A nanobody aimed at this site on the bacterial protein export ATPase SecA must cover a mixed surface of strand, helix and loop. The chemical problem is to bury its hydrophobic side chains while giving its amides and exposed backbone suitable hydrogen-bond partners.

Target sequence: MTIVYQQESSFKLDEMLALYRASGINRPLDDSARMAIMLASSNLLIGARLDGNLVGLARCLTDKAYVVYICDLLVDKAYQQQGIGKALLSAVQQATGPQVQQLLRSAPSAMQYYPAVGFTAIDNAFHIQRQC

Starting nanobody: QVQLQESGGGLVQAGGSLRLSCAASGTTFSIFIMGWYRQAPGKEREFVAAIGLIGSTDYADSVKGRFTISRDNAKNTVYLQMNSLKPEDTAVYYCAVKTISIRSGGDLYYWGQGTQVTVSS

The two are predicted to dock like this:
Amino acid sequence: MTIVYQQESSFKLDEMLALYRASGINRPLDDSARMAIMLASSNLLIGARLDGNLVGLARCLTDKAYVVYICDLLVDKAYQQQGIGKALLSAVQQATGPQVQQLLRSAPSAMQYYPAVGFTAIDNAFHIQRQC
Amino acid sequence: QVQLQESGGGLVQAGGSLRLSCAASGTTFSIFIMGWYRQAPGKEREFVAAIGLIGSTDYADSVKGRFTISRDNAKNTVYLQMNSLKPEDTAVYYCAVKTISIRSGGDLYYWGQGTQVTVSS
């Protein structure tokens, strides 16, 4: 199976939303205008493509110097557990270099995944809940 | 298959400058990091500088302030501007790139054949 990993300037909204649905990630997928803004505001996008079909992505915000926040890391359920997520994370690390911290929030179901691929849990993060 | 083509090496007097170039070709996938390593006779290959796809840079301490790495993503080409050269900078300089294997999803490295830089005192 041949997966091409590449930086993408953007995604077609329909293909992105189809992947979000196929991955099972909890995002406001029925609000296409909000999803379009989220996509347009991201300045590092890595796609994983099988025969041109988008099967995984990493959507990131970065200052290019100190931190990259991995907003979404997703893989189509049909292709999960085949190393695609790990390769996307490696692509983000390679693209940003050793001076840039990679930061994310794990879904509850992935709490064991991120340490296994090299992340360290931290206990000093704080948030204010979104109202919607 | 990535192919790397280096240029710009040569002989220069101490205090002088050289600019190395390395063009990568033969791929439809992204090259996420490009960089330079060097190897002096009888020594291990050592890191010089690297630049990520989005422009973040890293430098070995011995070259900071004297060398500047840059890349042109449209040409898949990395550059090393070497200023204030010292005899200790004499080495074969290797272009190196890192990407993601389309077959395994693992990290994959490619190396150039090297270009000689000789700094005379």
């Amino acid at each position: 199976m041949t997966i091409v990993y590449q930086q993408e300037s953007s995604f077609k909204l329909d293909e992105m939303l189809a992947l979000y649905r196929a991955s099972g990630i909890n995002r406001p997928l029925d609000d296409s205008a909000r999803m379009a803004i989220m996509l347009a505001s991201s300045n590092l996008l890595i796609g994983a493509r099988l025969d041109g079909n988008l099967v995984g992505l990493a959507r990131c915000l970065t200052d290019k110097a100190y931190v990259v926040y991995i907003c979404d890391l997703l893989v189509d359920k049909a292709y999960q557990q085949q190393g695609i997520g790990k390769a996307l994370l490696s692509a983000v690390q390679q693209a940003t270099g050793p001076q840039v911290q990679q930061l994310l929030r794990s879904a509850p179901s992935a709490m064991q995944y991120y340490p296994a691929v090299g992340f360290t849990a931290i206990d000093n993060a704080f948030h204010i809940q979104r109202q919607c | 298959q990535v192919q790397l083509q280096e240029s710009g090496g040569g002989l220069v007097q101490a205090g002088g400058s050289l600019r190395l170039s390395c063009a990568a070709s033969g791929t439809t996938f992204s090259i996420f990091i490009m960089g330079w390593y060097r190897q002096a006779p009888g020594k291990e290959r050592e890191f010089v500088a690297a630049i990520g796809l989005i422009g973040s840079t890293d430098y070995a301490d011995s070259v900071k302030g004297r060398f500047t790495i840059s890349r042109d993503n449209a040409k898949n080409t990395v550059y090393l501007q070497m200023n204030s050269l010292k005899p200790e900078d004499t080495a074969v300089y290797y272009c190196a790139v890192k990407t993601i294997s389309i077959r395994s999803g693992g990290d994959l490295y490619y190396w150039g054949q090297g270009t000689q830089v000789t700094v005379s005192s």

Every structure and outcome here comes from prediction, with no binding measured. Residues are numbered sequentially along each chain, not by an antibody scheme. All substitutions are in the binder, and each candidate is compared with the working design, the best so far.

## Candidate 1

Problem: What does S56N do in CDR2?

Solution: Predicted binding is sharply reduced. Binder S56 hydrogen-bonds to the backbone of target T96, and with the longer asparagine the complex cannot be placed reliably. Both side chains can make such bonds, so chemistry alone does not explain the loss.

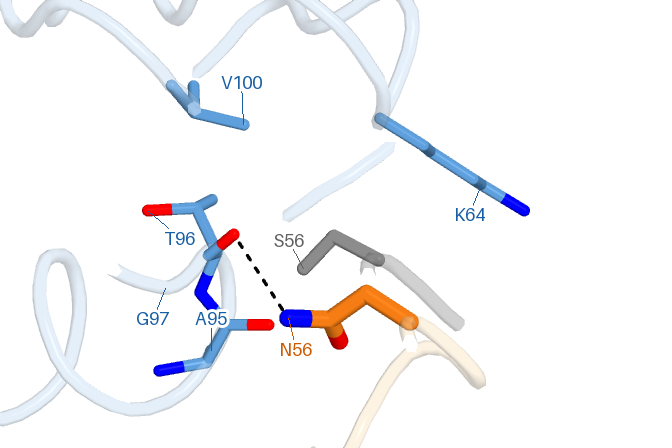
S56N (old side chain gray, new orange) beside target K64, A95 and T96 (blue). The close-ups each come from a single predicted structure, whose polar contacts are dashed; the description keeps to bonds found in a majority of the models.

## Candidate 2

Problem: How does I102V fare in CDR3?

Solution: Predicted binding is essentially unchanged, and isoleucine stays. Either residue lies against target T2, I3 and V4 and pairs backbone to backbone with I3, so the extra carbon seems dispensable.

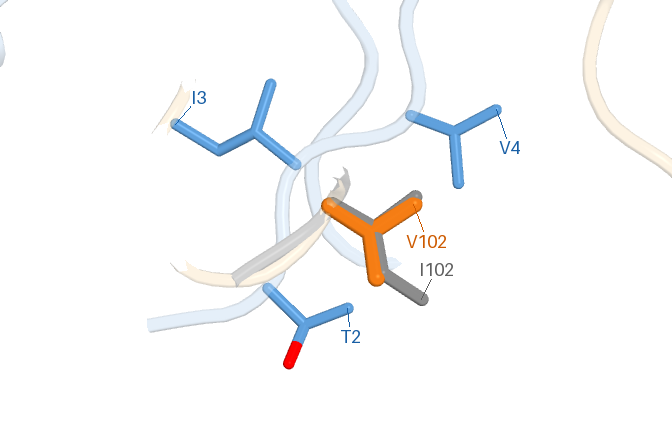
I102V with target T2, I3 and V4.

## Candidate 3

Problem: What follows from L53F in CDR2?

Solution: The candidate comes out far behind in the prediction, with an uncertain pose. Binder L53 rests against target Q7 and A95 and shares a backbone hydrogen bond with A95. A rigid ring may suit this spot less well than leucine.

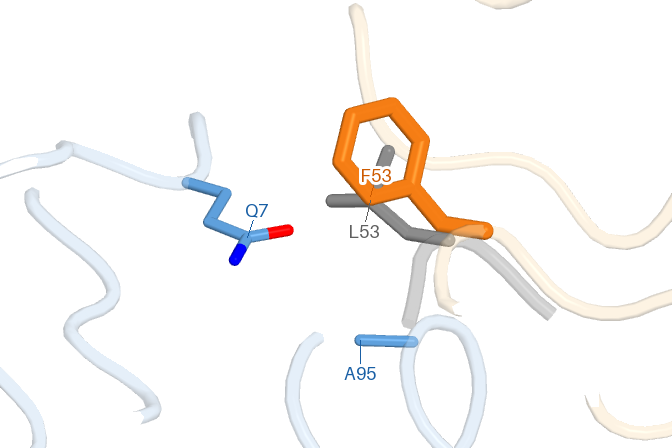
L53F with target Q7 and A95.

## Candidate 4

Problem: What is the effect of K98Q in CDR3?

Solution: It is predicted to destabilize the complex severely. Binder K98 lies along target Q94, whereas glutamine yields no dependable arrangement. Either lysine's reach or its charge could matter.

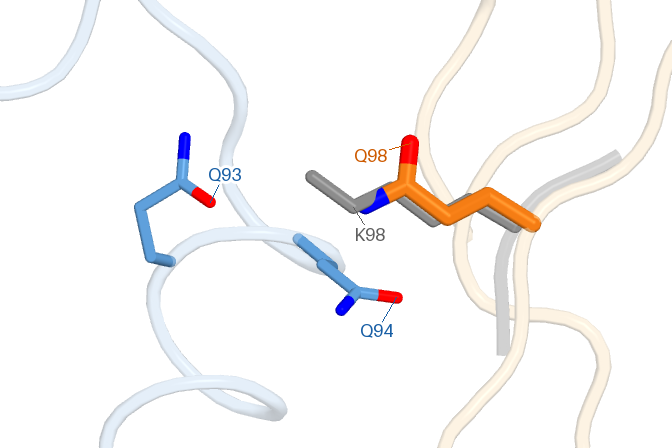
K98Q with target Q93 and Q94.

## Candidate 5

Problem: What happens with F29L/F32H/T99W, spanning CDR1 and CDR3?

Solution: The candidate is far inferior by the score, and its placement is unresolved. Binder F29 and T99 only graze the target, but F32 nestles among target Y5, Q6, I46, A91, Q94 and A95. Polar histidine in that partly hydrophobic hollow is a plausible cause, though the substitutions cannot be separated.

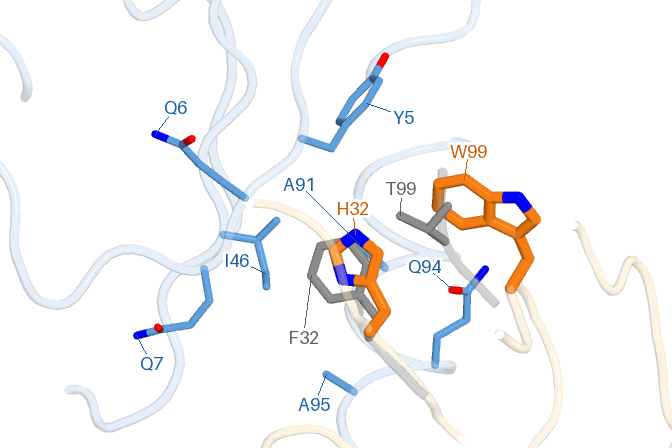
F32H/T99W laid onto the earlier pose, with target Y5, I46, A91 and Q94.

## Candidate 6

Problem: How does F29S/S56N/S104T, spread over the CDRs, compare?

Solution: Predicted binding is improved, and this becomes the working design. Where binder F29 skimmed target V4 and Y5, serine sits against Y5 and hydrogen-bonds to its backbone. Binder N56 keeps the bond to target T96 and adds packing, while position 104 still makes no lasting contact.

Binder T28 also meets target V4, although the backbone bonds from binder L53 and I54 to target A95 disappear and binder D58 loosens from target P98. Since S56N fared badly alone, its effect seems to depend on context. S29 is a likely contributor, but is not isolated.

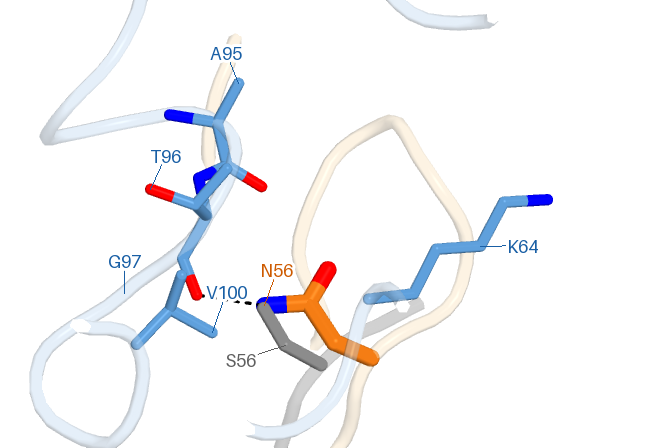
S56N with target K64, A95 and T96.

## Candidate 7

Problem: What does G105S do in CDR3?

Solution: Predicted binding is greatly reduced, leaving the pose in doubt. Binder G105 only brushes target Y5 and A87, so contacts explain little. The loop may need a backbone shape that glycine adopts most easily.

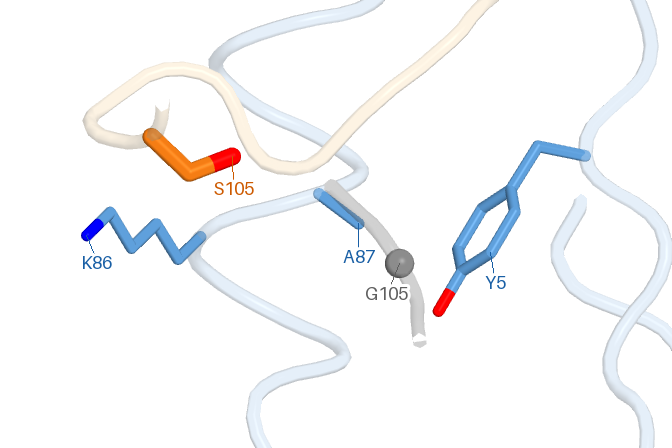
G105S laid onto the earlier pose, with target Y5, K86 and A87.

## Candidate 8

Problem: How does L53F fare in the new working design?

Solution: It again comes out far behind in the prediction. Phenylalanine touches target Q7 as leucine does, but binder S29 stops resting against target Y5. That small difference hardly explains the drop, though both attempts suggest the ring fits poorly.

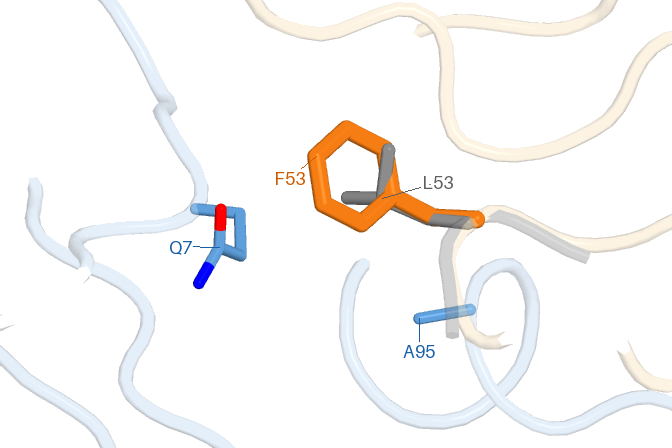
L53F with target Q7 and A95.

## Candidate 9

Problem: What results from N56K/D58S/T99S in CDR2 and CDR3?

Solution: The set is predicted to destabilize the complex strongly, and no trustworthy pose emerges. Binder N56 bonds to the backbone of target T96, while binder D58 and T99 are peripheral. Adding positive charge and removing negative charge near target K64 may be unfavorable, but no substitution can be singled out.

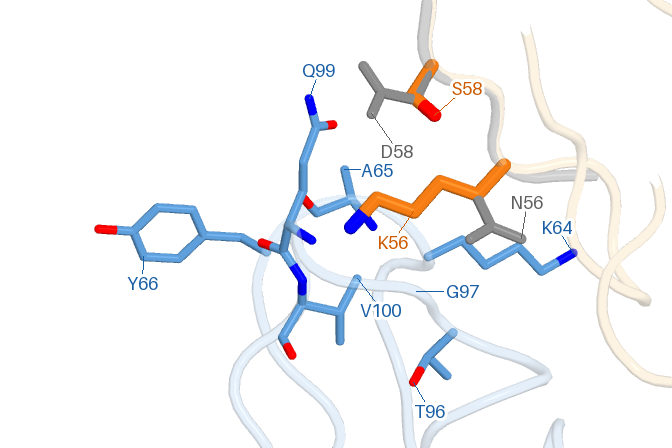
N56K/D58S laid onto the earlier pose, with target K64, T96 and Q99.

## Candidate 10

Problem: What is the effect of S30F in CDR1?

Solution: The candidate is much inferior by the score, with no settled placement. Binder S30 pairs with the backbone of target Y5, touches Q6 and hydrogen-bonds to the backbone of Q7. Phenylalanine lacks the hydroxyl and probably crowds this strand.

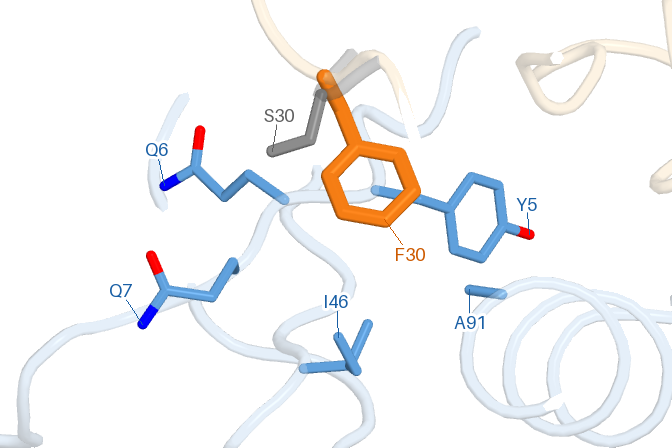
S30F laid onto the earlier pose, with target Y5, Q6 and Q7.

## Candidate 11

Problem: What does I33T do in CDR1?

Solution: It is predicted to stabilize the complex and is carried forward. Isoleucine hardly reaches target Q94, whereas threonine hydrogen-bonds to its backbone. Binder L53 regains its backbone bond with target A95, and binder I54 meets target L44. Closer engagement of this helix end may account for the gain.

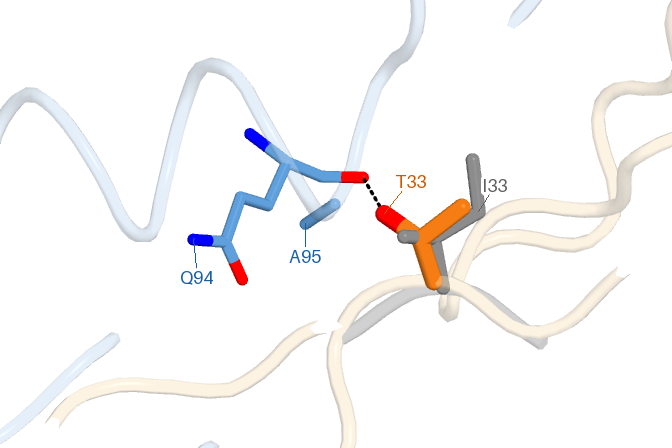
I33T with target Q94 and A95.

## Candidate 12

Problem: How does I54Y/I100W/I102V compare, across CDR2 and CDR3?

Solution: Predicted binding is heavily reduced, and the pose becomes unreliable. Binder I54 fits against target L44, K64 and T96, and binder I100 against target Y5, S90 and A91. Because I102V was neutral earlier, suspicion falls on one or both bulky aromatics.

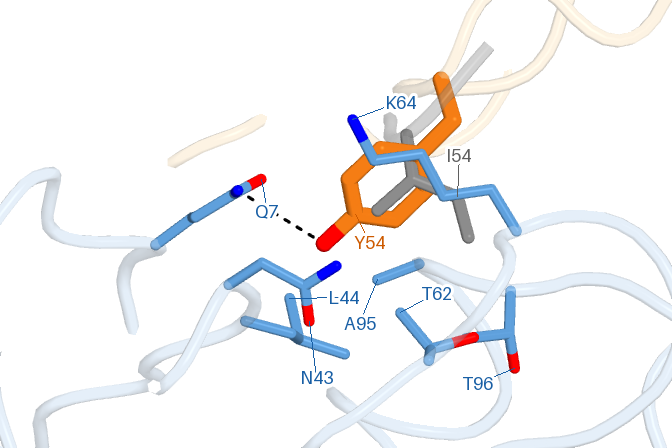
I54Y with target L44, T62, K64 and T96.

## Candidate 13

Problem: What follows from F32N in CDR1?

Solution: The prediction puts it far behind and cannot position it with confidence. Binder F32 fills the space between target Y5, I46, A91, Q94 and A95. A small amide probably cannot replace that hydrophobic burial.

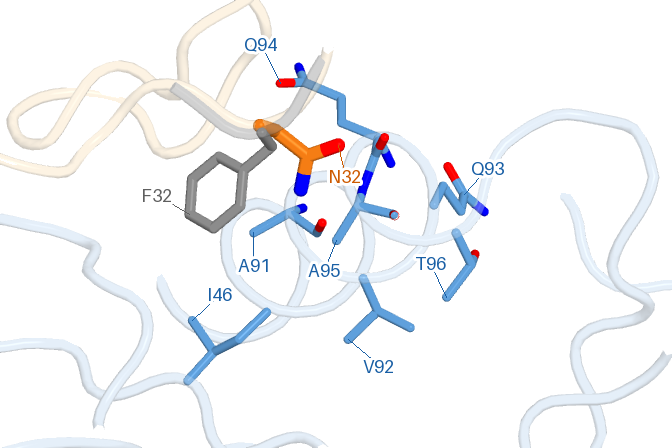
F32N laid onto the earlier pose, with target I46, A91, Q94 and A95.

## Candidate 14

Problem: What happens with T33Y in CDR1?

Solution: Predicted binding is about the same, so threonine stays. Tyrosine trades the hydrogen bond to the backbone of target Q94 for packing against that residue. Either way of engaging Q94 appears to serve.

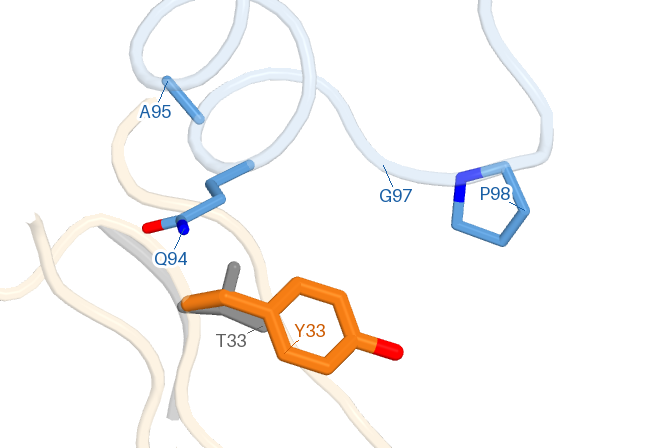
T33Y with target Q94, A95, G97 and P98.

## Candidate 15

Problem: How does F32Y/I54P/N56S fare in CDR1 and CDR2?

Solution: It is far inferior by the score, with no credible pose. Tyrosine may bury a hydroxyl near target A91, proline may distort the loop beside target L44 and K64, and serine shortens the side chain facing target T96. Their separate effects are unknown.

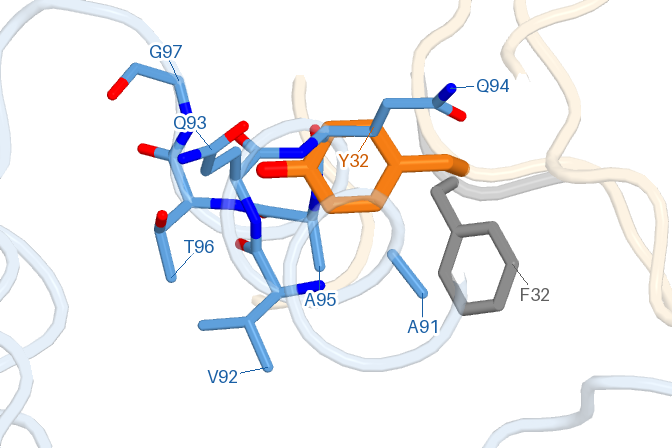
F32Y laid onto the earlier pose, with target A91, Q94 and A95.

## Candidate 16

Problem: What does G52Y do in CDR2?

Solution: Predicted binding is greatly improved, making this the working design. Glycine scarcely meets target Q94 and A95, but tyrosine spreads over target T96, G97 and P98. Flat rings often sit well against glycine and proline, which may explain the gain. Binder I54 also reaches target T62 and recovers its backbone bond with target A95.

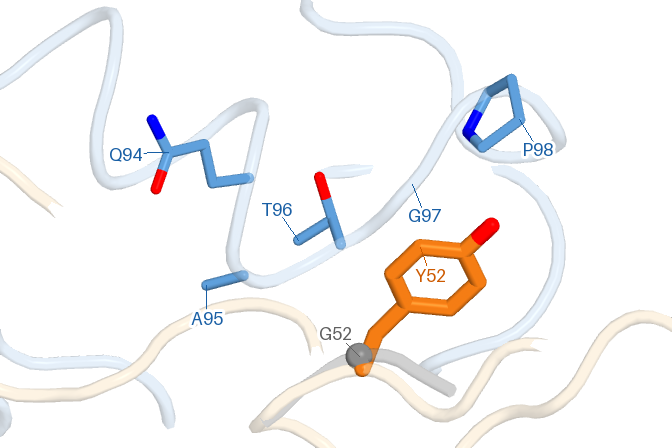
G52Y with target T96, G97 and P98.

## Candidate 17

Problem: What is the effect of Y52L at the same position?

Solution: It is predicted to destabilize the complex substantially. Leucine keeps target T96 but misses G97 and P98, suggesting that the ring's breadth matters. Binder I54, N56 and I100 gain contacts with target A95, K64 and A87, respectively. However, binder S29 loses packing against target Y5, binder F32 leaves target I46, and binder L53 loses its backbone bond to target A95.

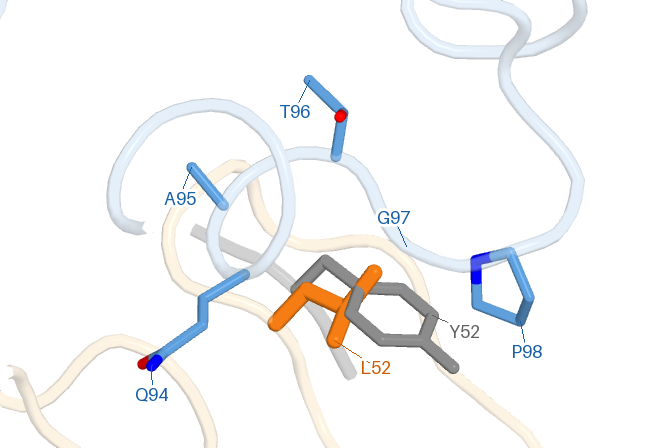
Y52L with target T96, G97 and P98.

## Candidate 18

Problem: How does S30K compare in CDR1?

Solution: Predicted binding is reduced. Lysine still touches target Q6 but forfeits serine's hydrogen bonds to the backbone of target Y5 and Q7. Binder S29, F32 and I54 also lose packing against target Y5, I46 and T62, respectively. As with phenylalanine, a large side chain seems to prevent a close approach.

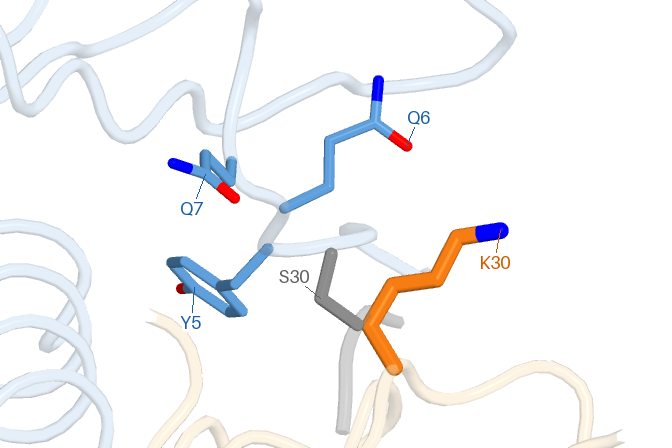
S30K with target Y5, Q6 and Q7.

## What the target wants

The best design is candidate 16, carrying F29S/I33T/G52Y/S56N/S104T. It comes out far ahead of the start in the prediction, with a confidently modelled interface.

Final nanobody: QVQLQESGGGLVQAGGSLRLSCAASGTTSSIFTMGWYRQAPGKEREFVAAIYLIGNTDYADSVKGRFTISRDNAKNTVYLQMNSLKPEDTAVYYCAVKTISIRTGGDLYYWGQGTQVTVSS

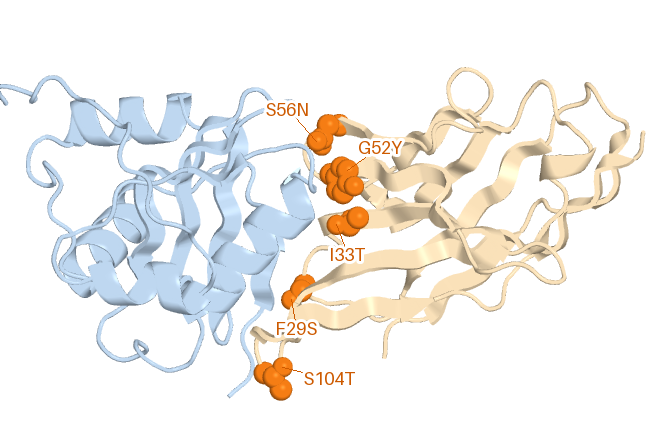
The final complex, target pale blue and binder pale orange, with substituted side chains as orange spheres.

Along the target's first strand, the predictions favor small polar residues that bond to the backbone: binder S30 and, less certainly, S29. Isoleucine or valine serves at binder position 102, beside target I3. Between strand and helix, they favor hydrophobic side chains, especially binder F32, with I100 nearby.

Target Q94 is met by binder K98, T99, D107 and either threonine or tyrosine at 33. Binder L53 and I54 hold the backbone of target A95, N56 bonds to target T96, and D58 to target Q99. The largest predicted gain comes from an aromatic ring at binder position 52, covering target T96 to P98.

The predictions argue against bulk at binder position 30, a small polar residue at 32, leucine or glycine at 52, phenylalanine at 53, glutamine at 98 and serine at 105. Larger aromatics at 54 and 100 are also suspect, though they were tried only together.